# How a helical minibinder sits on 3-ketoacyl-ACP reductase

The starting design is a 65-residue minibinder that lays two helices against a 3-ketoacyl-ACP reductase from Hyphomicrobiales. Every structure and every effect on binding described here comes from computer prediction rather than measurement.

Target sequence: MGVAVVTGGATGIGFATVAHLIEAGWRVAFFSQTRERVEAAAVDLRAHFPAWKIHADTVDLRDEGGLCRFFANVRERWGTVSALVCNAGYSPKGPDDQRLALGKMPLAKWDDVIRVNLTGAFLCCREVLLGMAEARQGRIVLIGSLAARTQPKIAGASYVASKSALAGLARSIVSEYAGLGITVNTICPGRILSNMTGPPETPGNRAALARIPIGRLGGPEDISRVIEFLVRPDSDFINGAIIDVNGGEFAPS

Starting binder: SKKERKKLVNAILAEIGEDVLAAGKELRRWKKKTKSKEDLELYKKLMKILENIEESMDEVWIEVN

Predicted complex (target, then binder):
Amino acid sequence: MGVAVVTGGATGIGFATVAHLIEAGWRVAFFSQTRERVEAAAVDLRAHFPAWKIHADTVDLRDEGGLCRFFANVRERWGTVSALVCNAGYSPKGPDDQRLALGKMPLAKWDDVIRVNLTGAFLCCREVLLGMAEARQGRIVLIGSLAARTQPKIAGASYVASKSALAGLARSIVSEYAGLGITVNTICPGRILSNMTGPPETPGNRAALARIPIGRLGGPEDISRVIEFLVRPDSDFINGAIIDVNGGEFAPS
Amino acid sequence: SKKERKKLVNAILAEIGEDVLAAGKELRRWKKKTKSKEDLELYKKLMKILENIEESMDEVWIEVN
Repeated sequence: MGVAVVTGGATGIGFATVAHLIEAGWRVAFFSQTRERVEAAAVDLRAHFPAWKIHADTVDLRDEGGLCRFFANVRERWGTVSALVCNAGYSPKGPDDQRLALGKMPLAKWDDVIRVNLTGAFLCCREVLLGMAEARQGRIVLIGSLAARTQPKIAGASYVASKSALAGLARSIVSEYAGLGITVNTICPGRILSNMTGPPETPGNRAALARIPIGRLGGPEDISRVIEFLVRPDSDFINGAIIDVNGGEFAPS
Repeated sequence: SKKERKKLVNAILAEIGEDVLAAGKELRRWKKKTKSKEDLELYKKLMKILENIEESMDEVWIEVN
């Protein structure tokens, strides 16, 4: 029985992943930046799962000290983290829910997206890699995006750049750690119904639906199933992969 | 009743879970202080006991929930 950490675990794909991994027998620690969402998620999970398998905290990925304390607390509580799911991130919108044009993007907005989506993932990987290497067992899953794979429809440049860079981070981890029993894979979700994307009837979701050959928007469980598969001990030959999960919206090669 | 049984069993499991957590913390602290081969083997045995307790707790939890 292993210890998993899920970032951005209070809503959407992250929450479905937390629930799925607990169901699969993992002890799961998760965080998000919004205390109210974390508390609501923890209440929901405790209604359905054993309390001793759940550790919830409020952490902002911009706060390196808080992040380090979170991981130290998990290690103290349960020992070495054997699975990490880097799901936390955001895609900023400009006025009228429109992406902000690259030519008008303030540096501060660019930097914030990079800080959360890319640097935050790096910091979390750094927190677990030493312990995973000592144990010679580790599973890292990075949540990318369809926007990092093909022409973005709605995501702005900072989000696209941050999600694209995750492939480079993964390649570096493969290079340094594959010989130590650690895998790292990236999942690139298509359009998934969540608090971030809103109700199915929104113009954005209707437009996305028109592009999806399977004929439906994704749900968070379409992604959490793939995550659970990738973190299994016997999934060790899947390493450095980029896995598109999008209902056929993007089908390269 | 089934409802009363579920509530009692889950409360007992929660208490056991806190004790398992506390014991695990103590064992990991002990491991950091010790380098002897004999102590490391005893550490592994004690950690296995805690893992087995958690597996049994999971089985009981599934049965009543």

The binder gathers Leu13, Met57 and Trp61 around the target's Trp52, with Trp61 also covering target His48, Phe49 and Pro50. Along the binder's first helix, Leu21 rests on target Arg77, while Lys25 leans on target Glu76 and Arg29 forms a salt bridge with it. Binder Arg28 hydrogen-bonds to the backbone of target Glu76 and Arg77 and lies against Trp78 and Gly79. On the second helix, Glu54 and Asp58 form salt bridges with target Arg27 and Lys53, respectively.

Each round mutates the current lead, meaning the best binder so far.

## The charged and aromatic contacts of both helices

Are Glu54→Tyr, Met57→Ile, Asp58→Leu and Trp61→Phe likely to make the binder stickier toward the target? No, it is predicted to be less sticky. The variant cannot be placed reliably on the target, so any explanation rests on the old contacts. Two acids that paired with target Arg27 and Lys53 are gone, and two side chains on target Trp52 change shape. Extra hydrophobic surface is probably a poor substitute for matched charges.

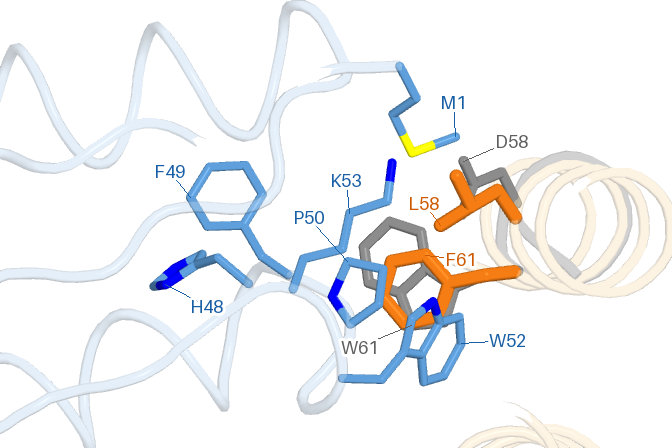
Trp61→Phe and Asp58→Leu, overlaid on the earlier pose near target Phe49, Trp52 and Lys53, with old side chains gray, new ones orange and target residues blue. Each close-up shows one of several predicted models, with close polar atoms joined by dashes; the text follows the consensus of the predictions, so the two can differ.

Do Arg28→Lys, Arg29→Leu, Met57→Phe and Asp58→His push affinity up or down? Down, in the prediction, and no dependable pose emerges. Leucine and histidine cannot reproduce the salt bridges to target Glu76 and Lys53, and lysine offers fewer hydrogen-bond donors than arginine. Any of these changes could contribute, as could the rigid ring at binder position 57.

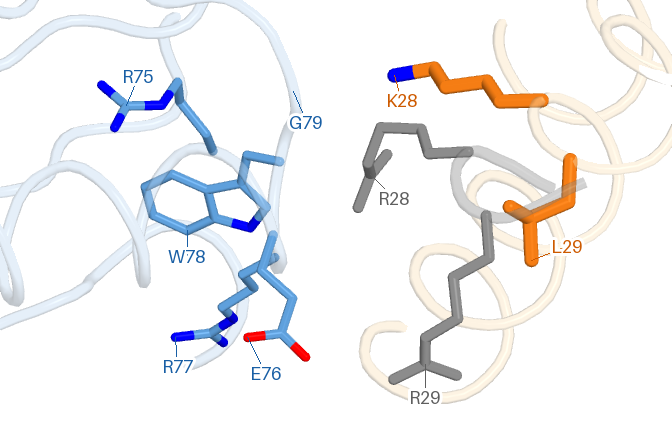
Arg28→Lys and Arg29→Leu beside target Glu76, Arg77, Trp78 and Gly79.

True or false: would Ala14→Phe and Lys25→Tyr cost the binder some binding? True, predicted binding falls. Binder Ala14 only grazed target Trp52, and Lys25 lay against target Glu76. The new rings may crowd the interface, or the positive charge may be missed, but the variant's placement is too uncertain to tell.

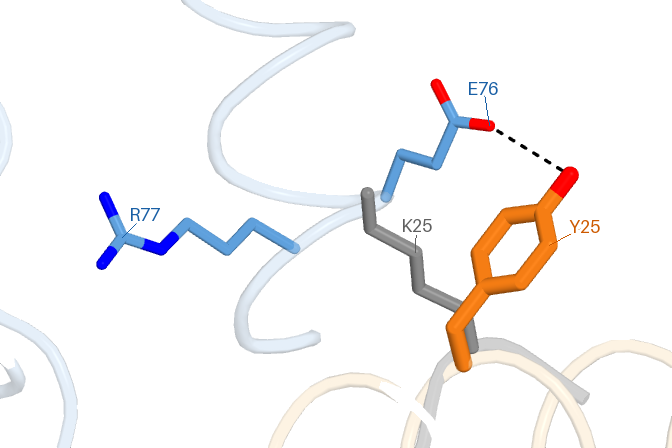
Lys25→Tyr beside target Glu76 and Arg77.

Should Asn10→Tyr, Leu13→Phe, Ala22→Glu and Trp61→Phe tighten the binder's hold? No, the modelled hold is weaker, with no clear position on the target. Binder Asn10 and Ala22 had no regular partners, whereas Leu13 and Trp61 both touched target Trp52. Disturbed packing around that ring is a plausible cause, though no mutation is tested alone.

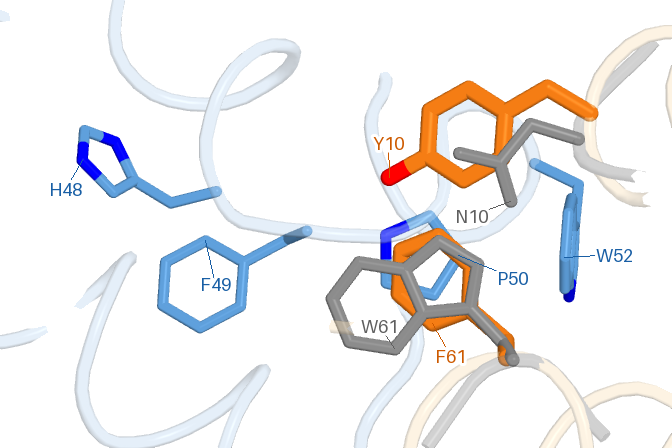
Trp61→Phe and Asn10→Tyr, overlaid on the earlier pose, with target His48, Phe49, Pro50 and Trp52.

Which way do Ala14→Ile, Leu21→Gly, Lys25→Tyr and Asp58→Asn move affinity? Computed affinity goes down, and the new contacts cannot be read with confidence. Glycine removes the side chain that rested on target Arg77 and tends to destabilize helices. Asparagine keeps roughly the shape of aspartate but lacks the charge that paired with target Lys53. Both are reasonable suspects.

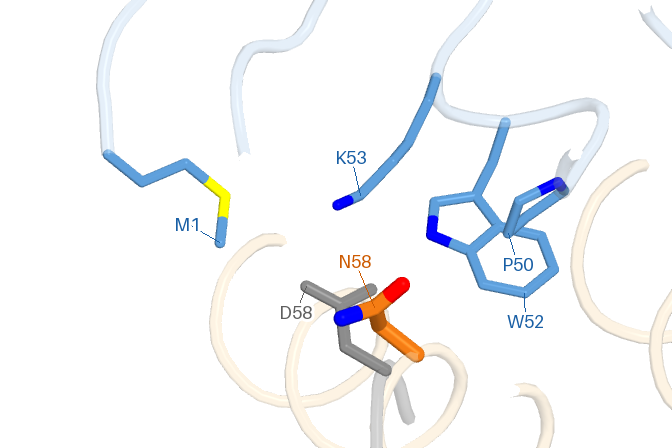
Asp58→Asn near target Pro50, Trp52 and Lys53.

Is it true that Arg29→Lys and Trp61→Tyr would sacrifice binding? Yes, a loss is predicted, and the pose becomes uncertain. Both mutations stay within a chemical family, yet lysine has less reach than the arginine that met target Glu76, and tyrosine is smaller than the tryptophan that spanned target His48, Phe49, Pro50 and Trp52. Size and shape may matter as much as chemical class.

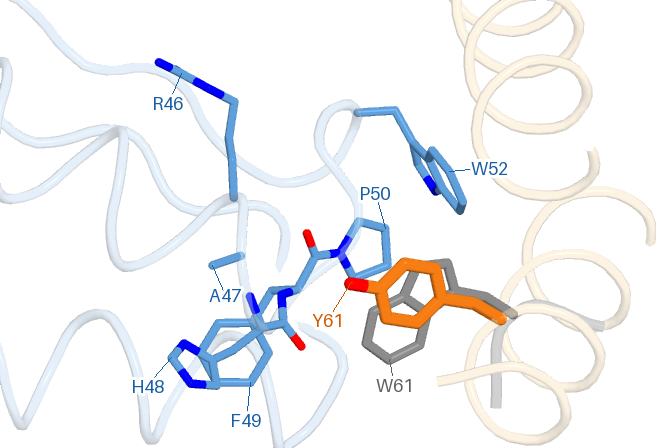
Trp61→Tyr with target His48, Phe49, Pro50 and Trp52.

Are Arg28→Lys and Glu55→Met likely to give a stickier binder? No, it is expected to be less sticky, and it has no convincing placement. Binder Glu55 made no lasting contact, so suspicion falls on position 28. Arginine's flat guanidinium group can donate hydrogen bonds to neighboring backbone carbonyls while lying against the surface, which lysine probably imitates poorly.

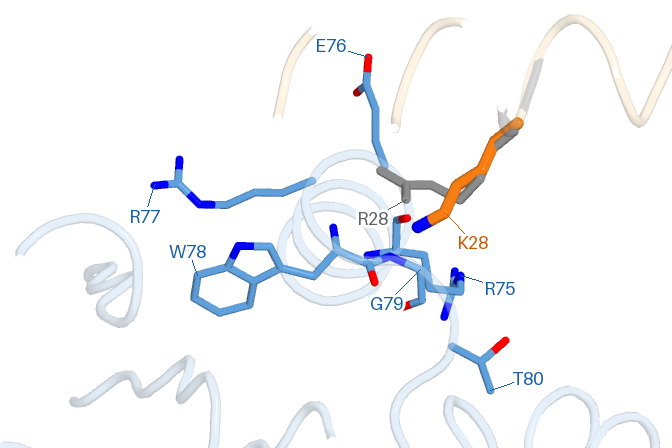
Arg28→Lys, overlaid on the earlier pose, beside target Glu76, Arg77, Trp78 and Gly79.

## The second helix and the margins of the interface

Do Ile12→Leu and Glu63→Leu raise or lower affinity? Neither, it seems: predicted affinity stays about the same. These binder positions make no consistent contact with the target before or after, which fits the result. The starting design remains the current lead.

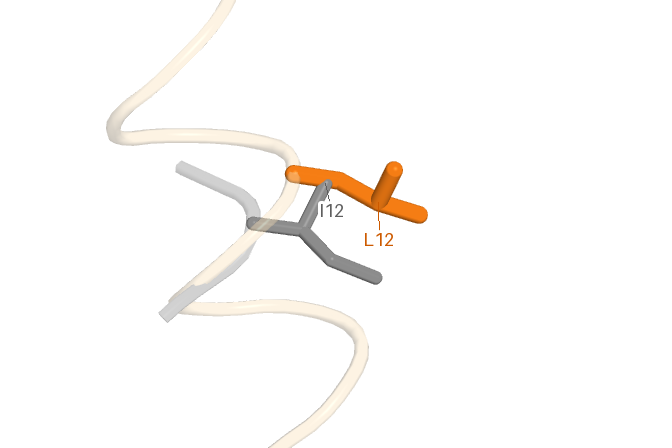
Ile12→Leu, with no target residue close enough to be drawn.

True or false: would Glu54→Asp and Trp61→Tyr weaken binding? True, modelled binding weakens. Aspartate keeps the charge that paired with target Arg27 but is one carbon shorter, and tyrosine shrinks the ring that lay on target Trp52. Without a trustworthy pose, lost reach and lost packing both remain guesses.

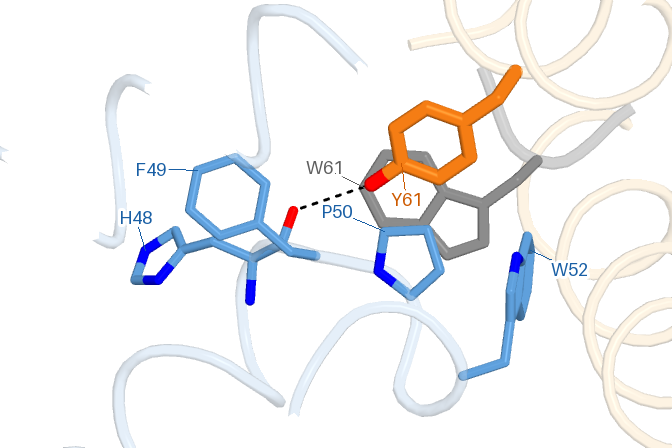
Trp61→Tyr beside target His48, Phe49, Pro50 and Trp52.

Might Met57→Leu and Asp58→Asn help the binder cling to the target? No, it is predicted to cling less well, in no well-defined arrangement. Branched leucine may fit target Trp52 less comfortably than flexible methionine, and neutral asparagine cannot form the salt bridge to target Lys53.

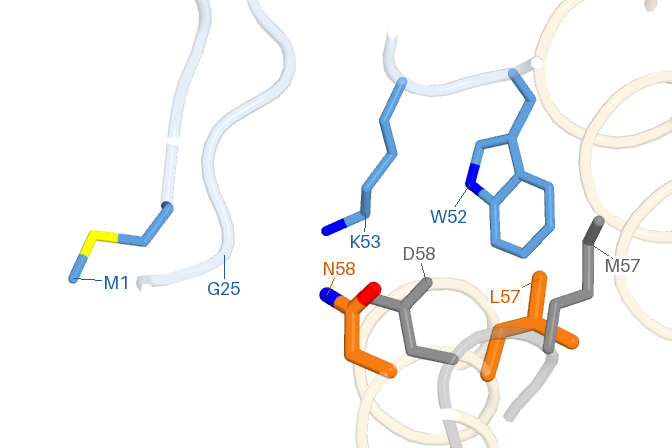
Asp58→Asn and Met57→Leu near target Trp52 and Lys53.

Does affinity go up or down with Ala11→Glu and Ile62→Phe? Up, by the prediction, and both mutations enter the current lead. Binder Ile62 had no regular partner, but Phe62 settles against target Phe49 and Pro50, the kind of ring surfaces that suit an aromatic side chain. Binder Glu54 now also nestles against target Trp52 and Lys53, and binder Asp58 gains a hydrogen bond to Trp52. Position 11 stays out of steady contact, so the phenylalanine is the likelier contributor, though it is not tested separately.

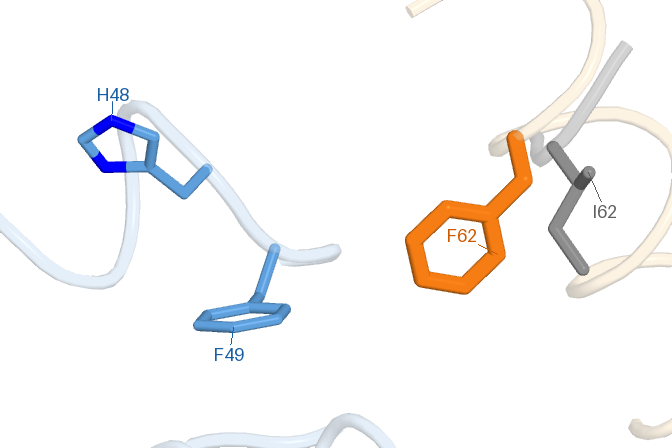
Ile62→Phe beside target His48 and Phe49.

## Around the target's Trp52 and its neighboring loop

Would Leu13→Phe, Lys25→Arg, Glu54→Asp and Trp61→Tyr cost this lead some binding? Yes, computed binding drops and the placement is unreliable, so the lead stands. Binder Lys25 only brushed target Glu76 and Arg77, but the other three residues all lay against target Trp52. Reshaping them together probably spoils the fit around it.

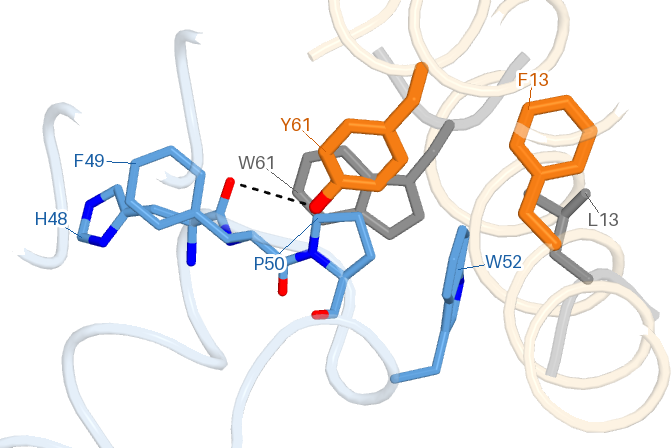
Trp61→Tyr and Leu13→Phe with target His48, Phe49, Pro50 and Trp52.

Are Leu13→Phe and Ala14→Glu likely to make the binder stickier? Yes, it is predicted to be stickier, and both are carried forward. Where alanine had no firm contact, binder Glu14 lies against target Pro50 and Ala51 and hydrogen-bonds to the backbone of Ala51 and Trp52. A carboxylate is a good acceptor for exposed backbone amides. Binder Glu18 also gains a salt bridge to target Arg77, and Leu21 reaches target Arg27 and Trp52.

These gains apparently outweigh some losses. Binder Phe13 only skims target Trp52, Asp58 loses its hydrogen bond to that residue, and Trp61 lets go of target His48 and Trp52.

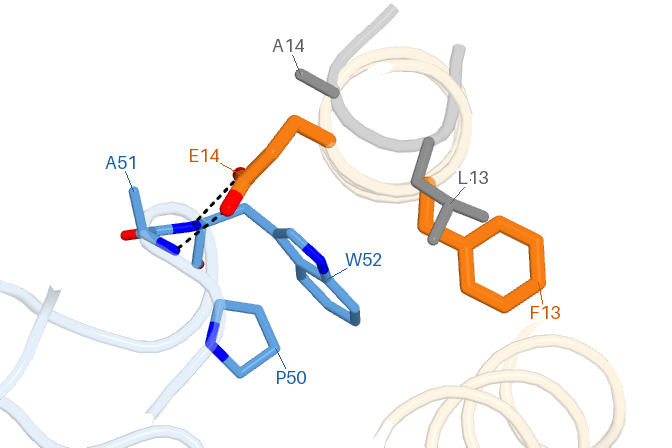
Ala14→Glu and Leu13→Phe beside target Pro50, Ala51 and Trp52.

In which direction do Phe13→Leu, Gly17→Ser, Glu51→Asp and Glu55→Lys push affinity? Predicted affinity rises, making this the current lead. Binder Leu13 and Ser17 both sit against target Trp52, which their predecessors hardly reached. Binder Asp51 forms a salt bridge with target Arg27 that the longer glutamate did not, perhaps because its charge is better placed. Binder Lys55 has no regular partner.

Binder Asp58 and Trp61 recover the contacts they had just lost, while Glu14 gives up target Pro50 and Ala51. A snugger enclosure of target Trp52 and the new charge pair may share the credit.

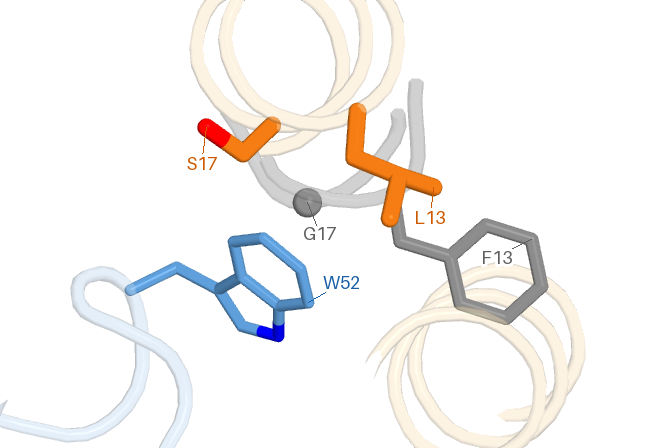
Phe13→Leu and Gly17→Ser beside target Trp52.

True or false: would Glu11→Ala, Ser17→Gly, Asp51→Glu and Phe62→Ile cost binding? True, and the predicted loss is large, so the lead is kept. All four restore starting residues. Binder Gly17 scarcely meets target Trp52, Glu51 fails to hold target Arg27, and Ile62 no longer covers target Phe49 and Pro50. The hydrogen bond from binder Asp58 to target Trp52 also disappears. This supports the value of these residues as a group, without ranking them.

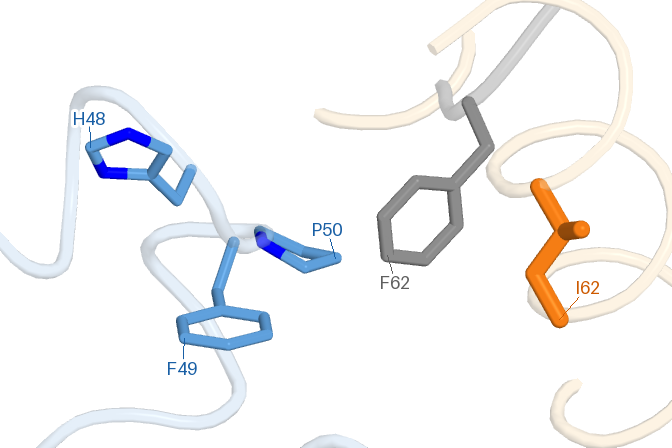
Phe62→Ile near target His48, Phe49 and Pro50.

## The whole interface

The best design carries Ala11→Glu, Ala14→Glu, Gly17→Ser, Glu51→Asp, Glu55→Lys and Ile62→Phe. It is predicted to bind far better than the start, and its interface is modelled with confidence.

Final binder: SKKERKKLVNEILEEISEDVLAAGKELRRWKKKTKSKEDLELYKKLMKILDNIEKSMDEVWFEVN

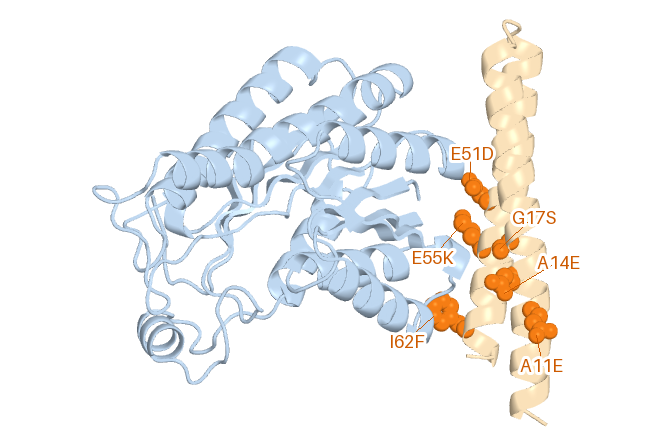
The final complex, with the target pale blue, the binder pale orange and side chains that differ from the start as orange spheres.

The predictions favor a binder that surrounds target Trp52 with aliphatic Leu13, small Ser17, flexible Met57 and broad Trp61, then extends aromatic cover over target Phe49 and Pro50 with Phe62. They favor acids at binder positions 51, 54 and 58, facing target Arg27 and Lys53, with the shorter aspartate at 51. On the first helix, they keep Leu21 against target Arg77, Arg28 on the target's backbone and Arg29 paired with target Glu76.

They disfavor variants that shrink binder Trp61, replace Met57, remove the charge of Asp58, swap either interface arginine for lysine or put tyrosine at position 25. Each of those mutations comes with others, so the individual blame is inferred. The predicted gains come in rounds that leave those residues in place and add contacts from positions that were making few or none.